# Mutating a nanobody against the response regulator PleD

The target was the response regulator PleD from Chloroflexota, possibly a single domain of it: MTPISDWRVLVIEDEADSMEVVKELFEHHQVSCWAVGTAEEALAMIAEVQPNLFVVDLALPGMDGWGFLKTIKDDPNTAHIPAVAVTAYHSANVARQAIDAGFRAYFPKPLDTMSFVRELSRMLG

The starting binder was this nanobody, numbered sequentially rather than by an antibody scheme: QVQLQESGGGLVQPGGSLRLSCTASESIFSNSDMGWYRQISGKERELVARIRIRNGRIDYSDSVKGRFTITRDNTKNTVYLQMNSLKRGDTAVYYCNAIDFGPTTVQQIWGQGTQVTVSS

Predicted starting complex, target first:
């Protein structure tokens, strides 16, 4: 179990208000966080950031969140790093699909500011 | 802290039958897709069967379709996996699984697993 102070979270979110919400939530909990707007930018940052958690919006321009997950799972250097899905366009089918694809958890937007980091800590423990 | 309790595993001859049971708390049961995965030694866990909470649709893996039947008993908060025509290749640890559609998070809950051994 990785204590919150050791988290290195790479966030992929293209919508500015949503990105700011996630950054503020992690900052409030003193979690190291890097946020980028595309999956391609995130992939380019992995070696520098050395993330131990991905927070991935499913609906991204270019490579979407599903494509991002497949890419990190296909690479042995990143395949074991947990990823969680977030999306504004949620349904039971999308949630099930995300879990089946290998996301550790799925969070419909808007994120619950009282519980998001707590739920991440519980599932990564 | 066991949230899903499996039972019913054991040793059976090829061609035989077993029925697995998985009981959950009411809050998990009423809010989850319920099902079974198995882990054959040396392989990753694979879906065996799942009943979707909202519409009752059932997903079976191709390897068990026609031989296994999953059912749901709402009065006992229990799902059953009836396994017929068992083959040596069905030997595995069988895990109850729930996809819990919580108010803020969707995630999986796993049972402890029960061993099924098909051997003469």
């Amino acid at each position: 179990m990785t204590p919150i102070s050791d988290w290195r979270v790479l966030v992929i979110e293209d919508e500015a208000d949503s990105m700011e919400v996630v950054k503020e939530l992690f900052e409030h909990h003193q979690v190291s966080c890097w946020a980028v707007g595309t999956a391609e930018e995130a992939l380019a940052m992995i070696a520098e950031v050395q993330p131990n958690l991905f927070v991935v919006d499913l609906a991204l321009p270019g490579m979407d969140g599903w494509g991002f997950l497949k890419t990190i799972k296909d690479d042995p250097n990143t395949a074991h790093i947990p990823a969680v899905a977030v999306t504004a366009y949620h349904s039971a089918n999308v949630a099930r699909q995300a879990i089946d694809a290998g996301f550790r958890a799925y969070f419909p937007k808007p994120l619950d500011t009282m519980s998001f980091v707590r739920e991440l800590s519980r599932m990564l423990g | 802290q066991v949230q899903l309790q499996e039972s019913g595993g054991g040793l059976v001859q090829p061609g035989g039958s077993l029925r697995l049971s998985c009981t959950a708390s009411e809050s998990i049961f009423s809010n989850s897709d319920m099902g079974w995965y198995r882990q054959i030694s040396g392989k990753e866990r694979e879906l065996v069967a799942r009943i979707r909470i909202r519409n009752g649709r059932i997903d079976y893996s191709d390897s068990v379709k026609g031989r296994f039947t999953i059912t749901r008993d709402n009065t006992k908060n229990t799902v059953y996996l009836q396994m017929n025509s068992l083959k040596r290749g069905d030997t595995a640890v069988y895990y109850c699984n729930a996809i819990d559609f919580g108010p803020t998070t969707v995630q999986q809950i796993w049972g402890q697993g029960t061993q099924v051994t098909v051997s003469s």

All structures and binding outcomes described here were predicted by computation, and none was measured in an experiment.

1. The first candidate carried I99Y, in the binder's CDR3 loop, where the original isoleucine rested against the target's own I99. It was predicted to bind far worse than the starting design, and the calculation could not place it reliably on the target. The likely reason was size: two isoleucines can make a snug hydrophobic contact, and a tyrosine ring may not have fitted in the same space. The starting design remained the parent sequence.

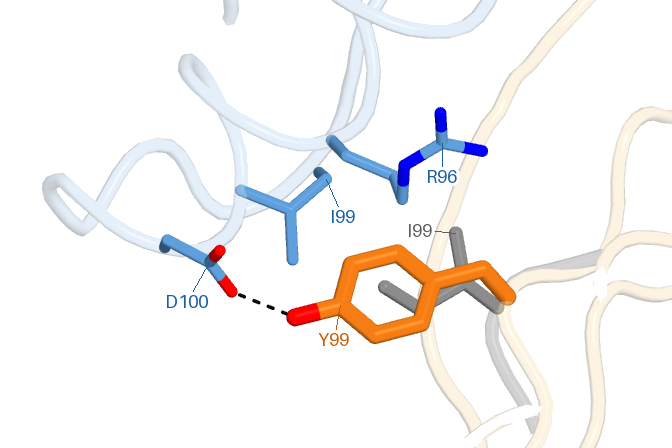
The binder's I99Y mutation is shown with target R96, I99 and D100, with the old side chain in gray, the new one in orange and target residues in blue. Dashes in these pictures mark polar contacts in a single prediction; the text counts only contacts that most of the models share.

2. The mutation D100H changed the next position in CDR3, an aspartate with no stable contact to the target. The calculation favored it, and it became the parent sequence. The histidine made no stable contact either, but the neighboring binder residue F101 now lay against target R96. The benefit may therefore have been indirect, perhaps through a change in how the loop sat.

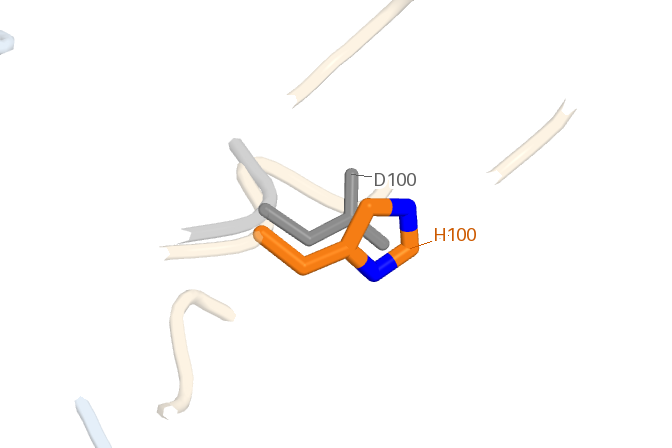
The binder's D100H mutation is shown, with no target residue near enough to draw.

3. V106L altered a CDR3 valine that touched target A95 and Y106 and formed a hydrogen bond from its backbone to that of Y106. The predicted effect was strongly negative, and the mutation was dropped. No dependable binding arrangement emerged. Backbone pairing holds a side chain close to the target, so the longer leucine may have been crowded, and valine also suits an extended, strand-like backbone better.

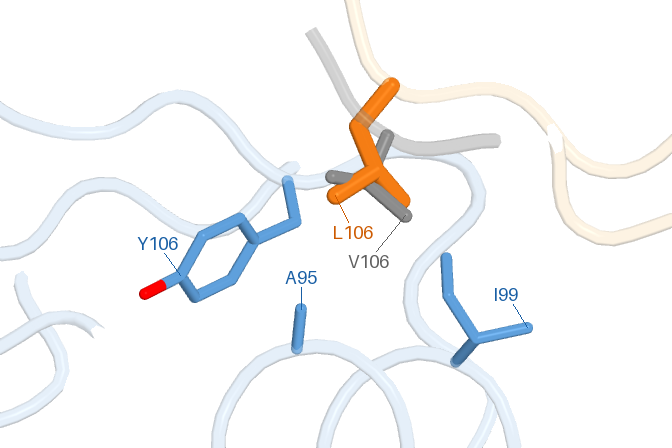
V106L is overlaid on the parent's pose, beside target A95, I99 and Y106.

4. This candidate combined R52Y/I53D/V106K. In CDR2, R52 lay against target R96 despite their shared positive charge, and I53 only grazed that residue, while V106 held its place by target A95 and Y106. The combination was heavily disfavored, and the parent sequence stayed. With no trustworthy complex to inspect, the loss could not be assigned to one mutation, although a charged lysine seemed poorly suited to the valine's hydrophobic site.

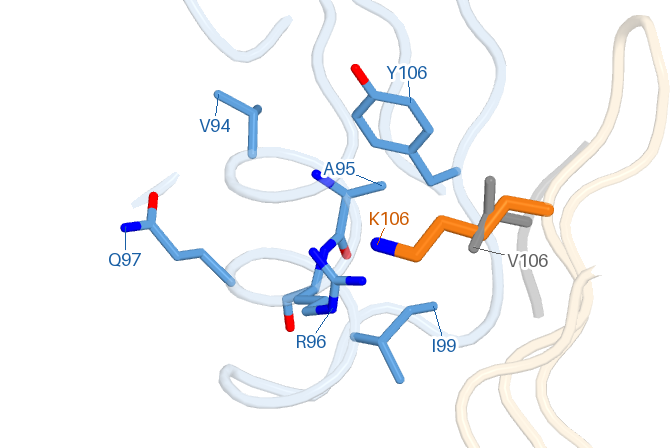
V106K is superimposed on the parent's pose, with target V94, A95, R96, Q97, I99 and Y106.

5. R50Y/V106Y/Q108E replaced the CDR2 arginine that formed a salt bridge with target D100, the valine paired with target Y106, and a CDR3 glutamine that leaned on target I99. The candidate was predicted to bind much worse and was discarded. Its position on the target was uncertain. Losing the salt bridge, crowding the valine's site and putting a charge beside a hydrophobic residue could each have contributed.

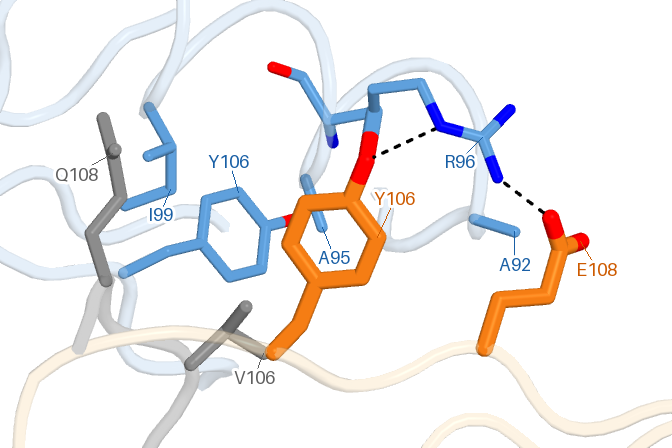
V106Y/Q108E is shown with target A92, A95, R96, I99 and Y106.

6. R54D reversed the charge of a CDR2 residue that had only brushed target A92. The predicted effect was large and positive, and this candidate became the parent sequence. The new aspartate formed a salt bridge with target R96. Since binder R52 already lay close to that arginine, exchanging a nearby positive charge for a negative one probably eased repulsion as well as adding a direct attraction.

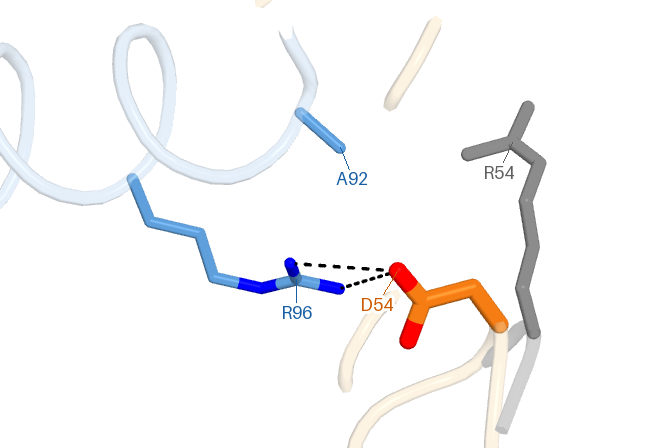
R54D is shown with target A92 and R96.

7. D33E lengthened a CDR1 aspartate that also formed a salt bridge with target R96. The calculation strongly disfavored it, so the aspartate stayed. The binder no longer had a well-defined position on the target. Glutamate keeps the charge and adds only a methylene group, which suggested that this site depended on exactly where the carboxylate was held.

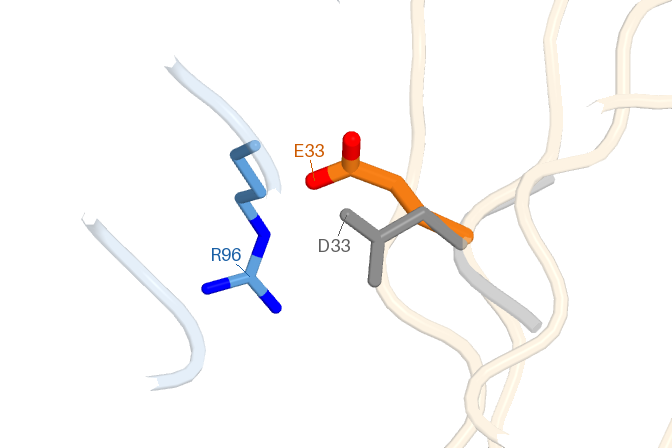
D33E is laid onto the parent's pose, next to target R96.

8. S30R put an arginine in place of a CDR1 serine that had no consistent contact with the target. Predicted binding was essentially unchanged, and the parent sequence was kept. The arginine found no partner either, so the position probably lay far enough from the interface to accept a much larger, charged side chain.

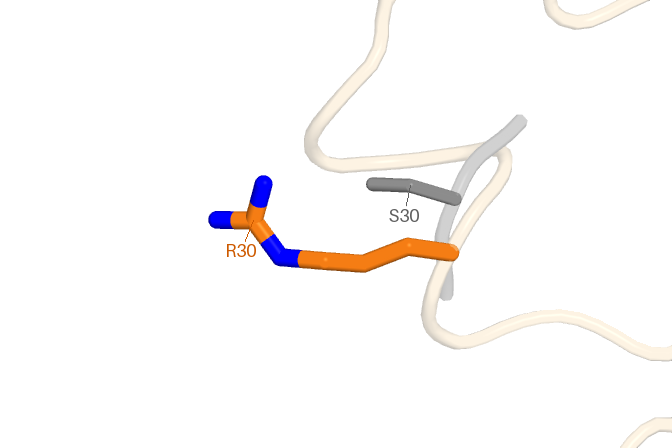
S30R is shown, with no target residue within drawing distance.

9. R57G removed the side chain of a CDR2 arginine that did not steadily engage the target. The calculation was indifferent, and the mutation was not carried forward. The glycine made no contact of note, but others shifted: binder R50 came against the like-charged target R96, binder D54 touched target A92, and binder F101 lost its contact with R96. These changes apparently either canceled out or mattered little.

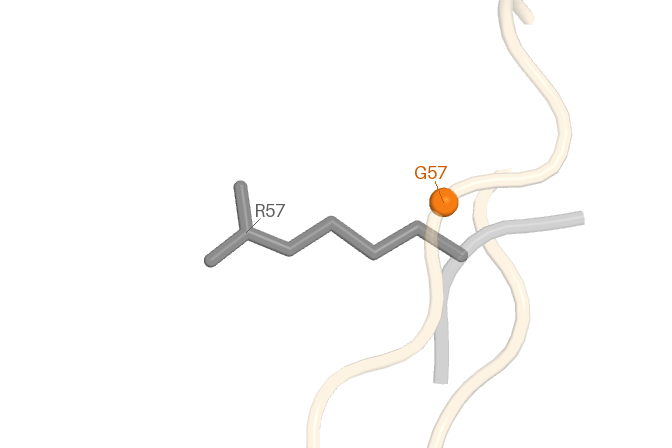
R57G is shown, with no target residue close enough to include.

10. D33T/D54G/T105P replaced both aspartates that bridged to target R96, along with a CDR3 threonine that sat against target F107. This candidate was predicted to bind far worse and was set aside. The binder adopted a different pose, in which T33 formed a hydrogen bond with target E24, P105 touched target P110, and G54 had no regular partner. Losing the acidic groups around R96 was a plausible cause, though proline could also have distorted CDR3. The new contacts evidently did not make up for the original arrangement.

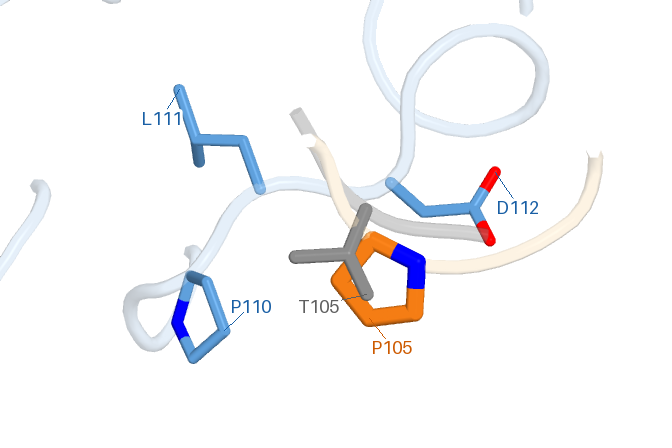
T105P is shown with the parent binder laid onto the new pose, beside target P110, L111 and D112.

11. D33Y/I53Y/V106I changed the CDR1 aspartate paired with target R96, the CDR2 isoleucine at the fringe of that arginine, and the valine against target A95 and Y106. The predicted effect was sharply negative, leaving the parent sequence in place. The calculation settled on no convincing complex. Binder positions 33 and 106 had each been sensitive to a conservative mutation, so either could have been responsible, and a cost from I53Y could not be excluded.

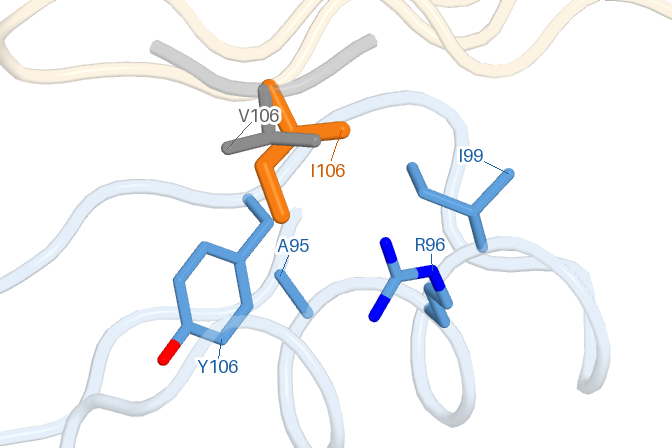
V106I is overlaid on the parent's pose, with target A95, R96, I99 and Y106.

12. D54Q exchanged the CDR2 aspartate that bridged to target R96 for a neutral, somewhat longer amide. It was disfavored by the calculation and was not kept. The glutamine made no lasting contact with the target. Together with R54D, this suggested that the aspartate did more than displace an unhelpful arginine, and that its negative charge was useful in itself.

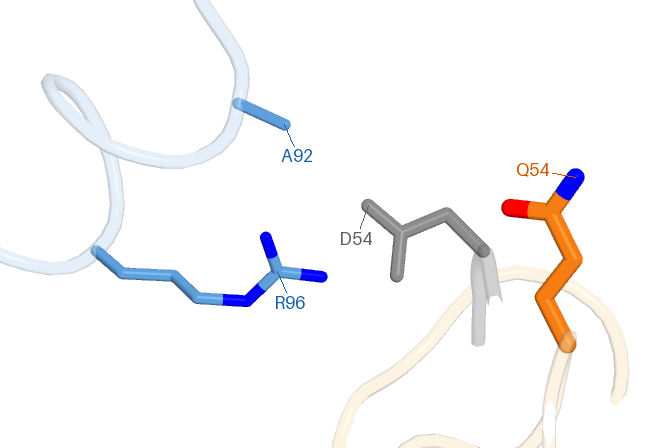
D54Q is shown with target A92 and R96.

13. I53K introduced a positive charge at the CDR2 position that made only glancing contact with target R96. The candidate was predicted to bind about as well as the parent sequence, which was retained. The lysine's contact with R96 was just as marginal. Charge seemed to matter much less here than at neighboring position 54, probably because this side chain hardly engaged the target.

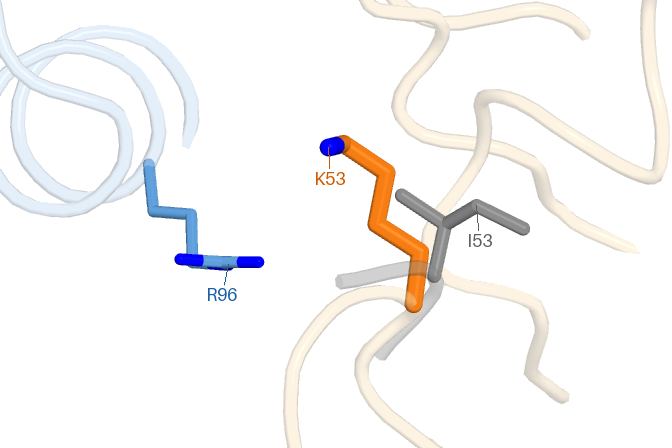
I53K is shown with target R96.

14. I53V/T105V/Q107R changed the isoleucine that skimmed target R96 and two CDR3 residues, T105 against target F107 and Q107 against target A105. The candidate was predicted to bind better and became the parent sequence. V53 remained at the edge of R96, V105 kept the F107 contact and also reached target E119, and R107 lightly touched target I99, R104 and A105. Valine has the shape of threonine with a methyl in place of the hydroxyl, which may have suited the phenylalanine ring. However, none of these mutations was tested alone, so the gain belonged to the set.

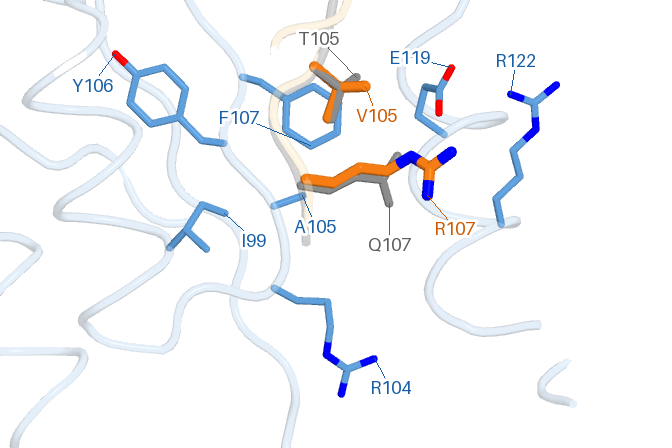
T105V/Q107R is shown with target I99, R104, A105, Y106, F107, E119 and R122.

15. R50Y, now on its own, replaced the CDR2 arginine that formed a salt bridge with target D100. The predicted effect was negative, and the arginine was retained. The tyrosine had no persistent contact with the target, so the missing charge pair was the likely explanation. The loss was milder than that of R50Y/V106Y/Q108E, hinting that the other mutations had added to the cost there, although the parent sequences differed.

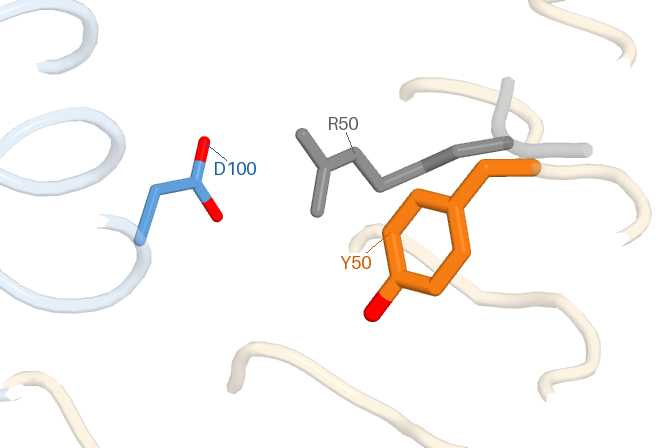
R50Y is shown with target D100.

16. R57G was tried again in the updated parent sequence, where the arginine still lacked a regular partner on the target. The predicted effect was neutral, and the mutation was not adopted. The glycine stayed out of contact, and this time the surrounding contacts did not shift. This side chain appeared to contribute little in either background.

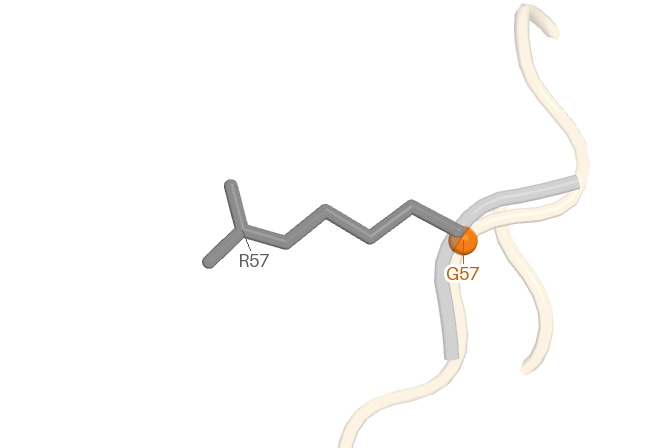
R57G is shown without target residues, as none lay near enough.

17. R52N shortened a CDR2 arginine that formed a hydrogen bond with target N93 and lay against the like-charged target R96. The calculation showed no clear preference, so the parent sequence stood. The asparagine still touched R96 and now formed a hydrogen bond with it, while the bond to N93 was gone. Relief from repulsion and the new hydrogen bond may have roughly balanced what the longer arginine had provided.

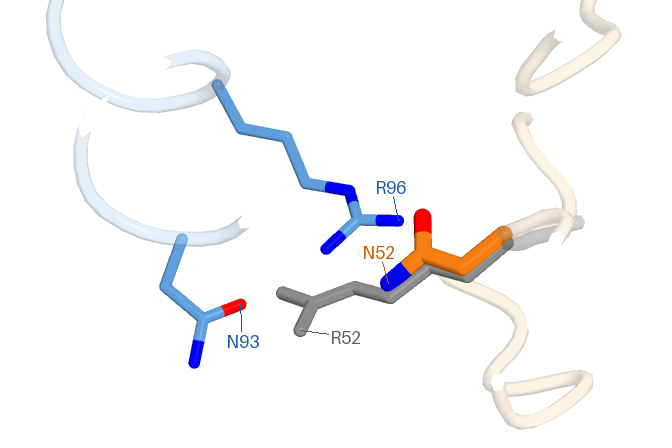
R52N is shown with target N93 and R96.

18. S30R was also repeated in this parent sequence, at the CDR1 serine that still made no stable contact with the target. Predicted binding stayed about the same, and the serine was kept. The arginine again failed to engage the target, consistent with a position outside the binding surface.

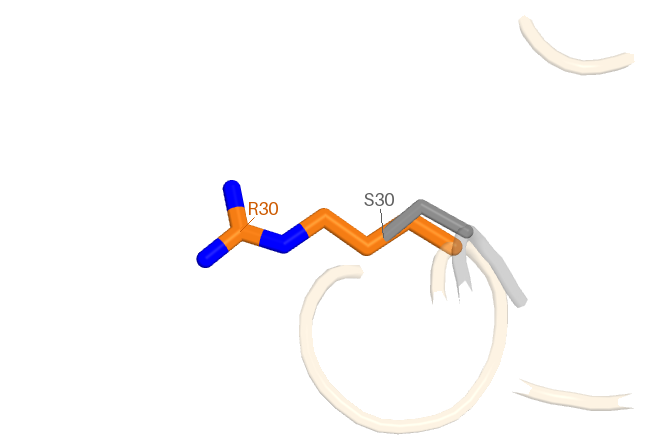
S30R is shown on its own, with no target residue close enough to draw.

The best design overall was candidate 14, which carried I53V/R54D/D100H/T105V/Q107R relative to the start. It was predicted to bind far better than the starting nanobody, and its interface was modeled with confidence.

Its sequence was: QVQLQESGGGLVQPGGSLRLSCTASESIFSNSDMGWYRQISGKERELVARIRVDNGRIDYSDSVKGRFTITRDNTKNTVYLQMNSLKRGDTAVYYCNAIHFGPTVVRQIWGQGTQVTVSS

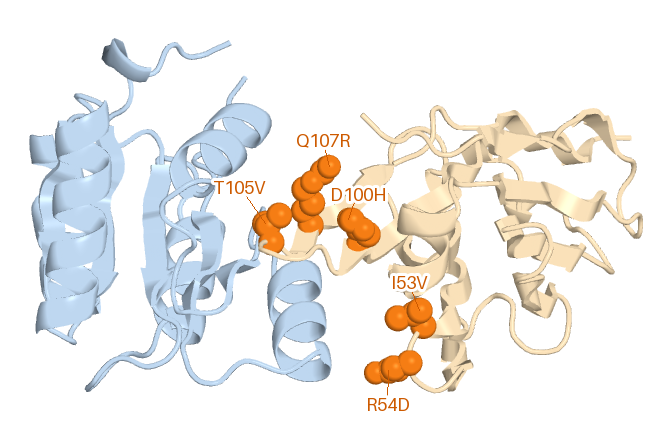
The whole final complex is shown with the target in pale blue, the binder in pale orange and the side chains that differ from the start as orange spheres.

Taken together, the predictions favored a binder that matched the charges of the target helix bearing R96 and D100. Target R96 was best served by aspartates at binder positions 33 and 54. Even glutamate was strongly disfavored at 33, and aspartate was preferred to both arginine and glutamine at 54. Target D100 paired with arginine at binder position 50, where tyrosine was a poorer choice. Binder position 52 accepted either arginine or asparagine, each offering a hydrogen bond.

The predictions also favored compact hydrophobic side chains where CDR3 met the target's helix and adjacent strand. These were isoleucine at binder position 99 against target I99, and valine at 106 against target A95 and Y106, with its backbone hydrogen bond intact. Valine at 105, against target F107 and E119, was part of a favored combination. Binder F101 against target A92 and R96, T104 against target D112, and Q108 against target I99 completed the modeled interface, though none was varied alone. Histidine was preferred to aspartate at binder position 100 without any stable contact of its own.

The changes to avoid, on these predictions, were enlarging binder I99 or V106, altering the length of D33, and removing the charged partners of target R96 and D100. The single mutations tried at binder positions 30, 53 and 57 made little predicted difference, which left those as the likeliest places to vary without disturbing the interface.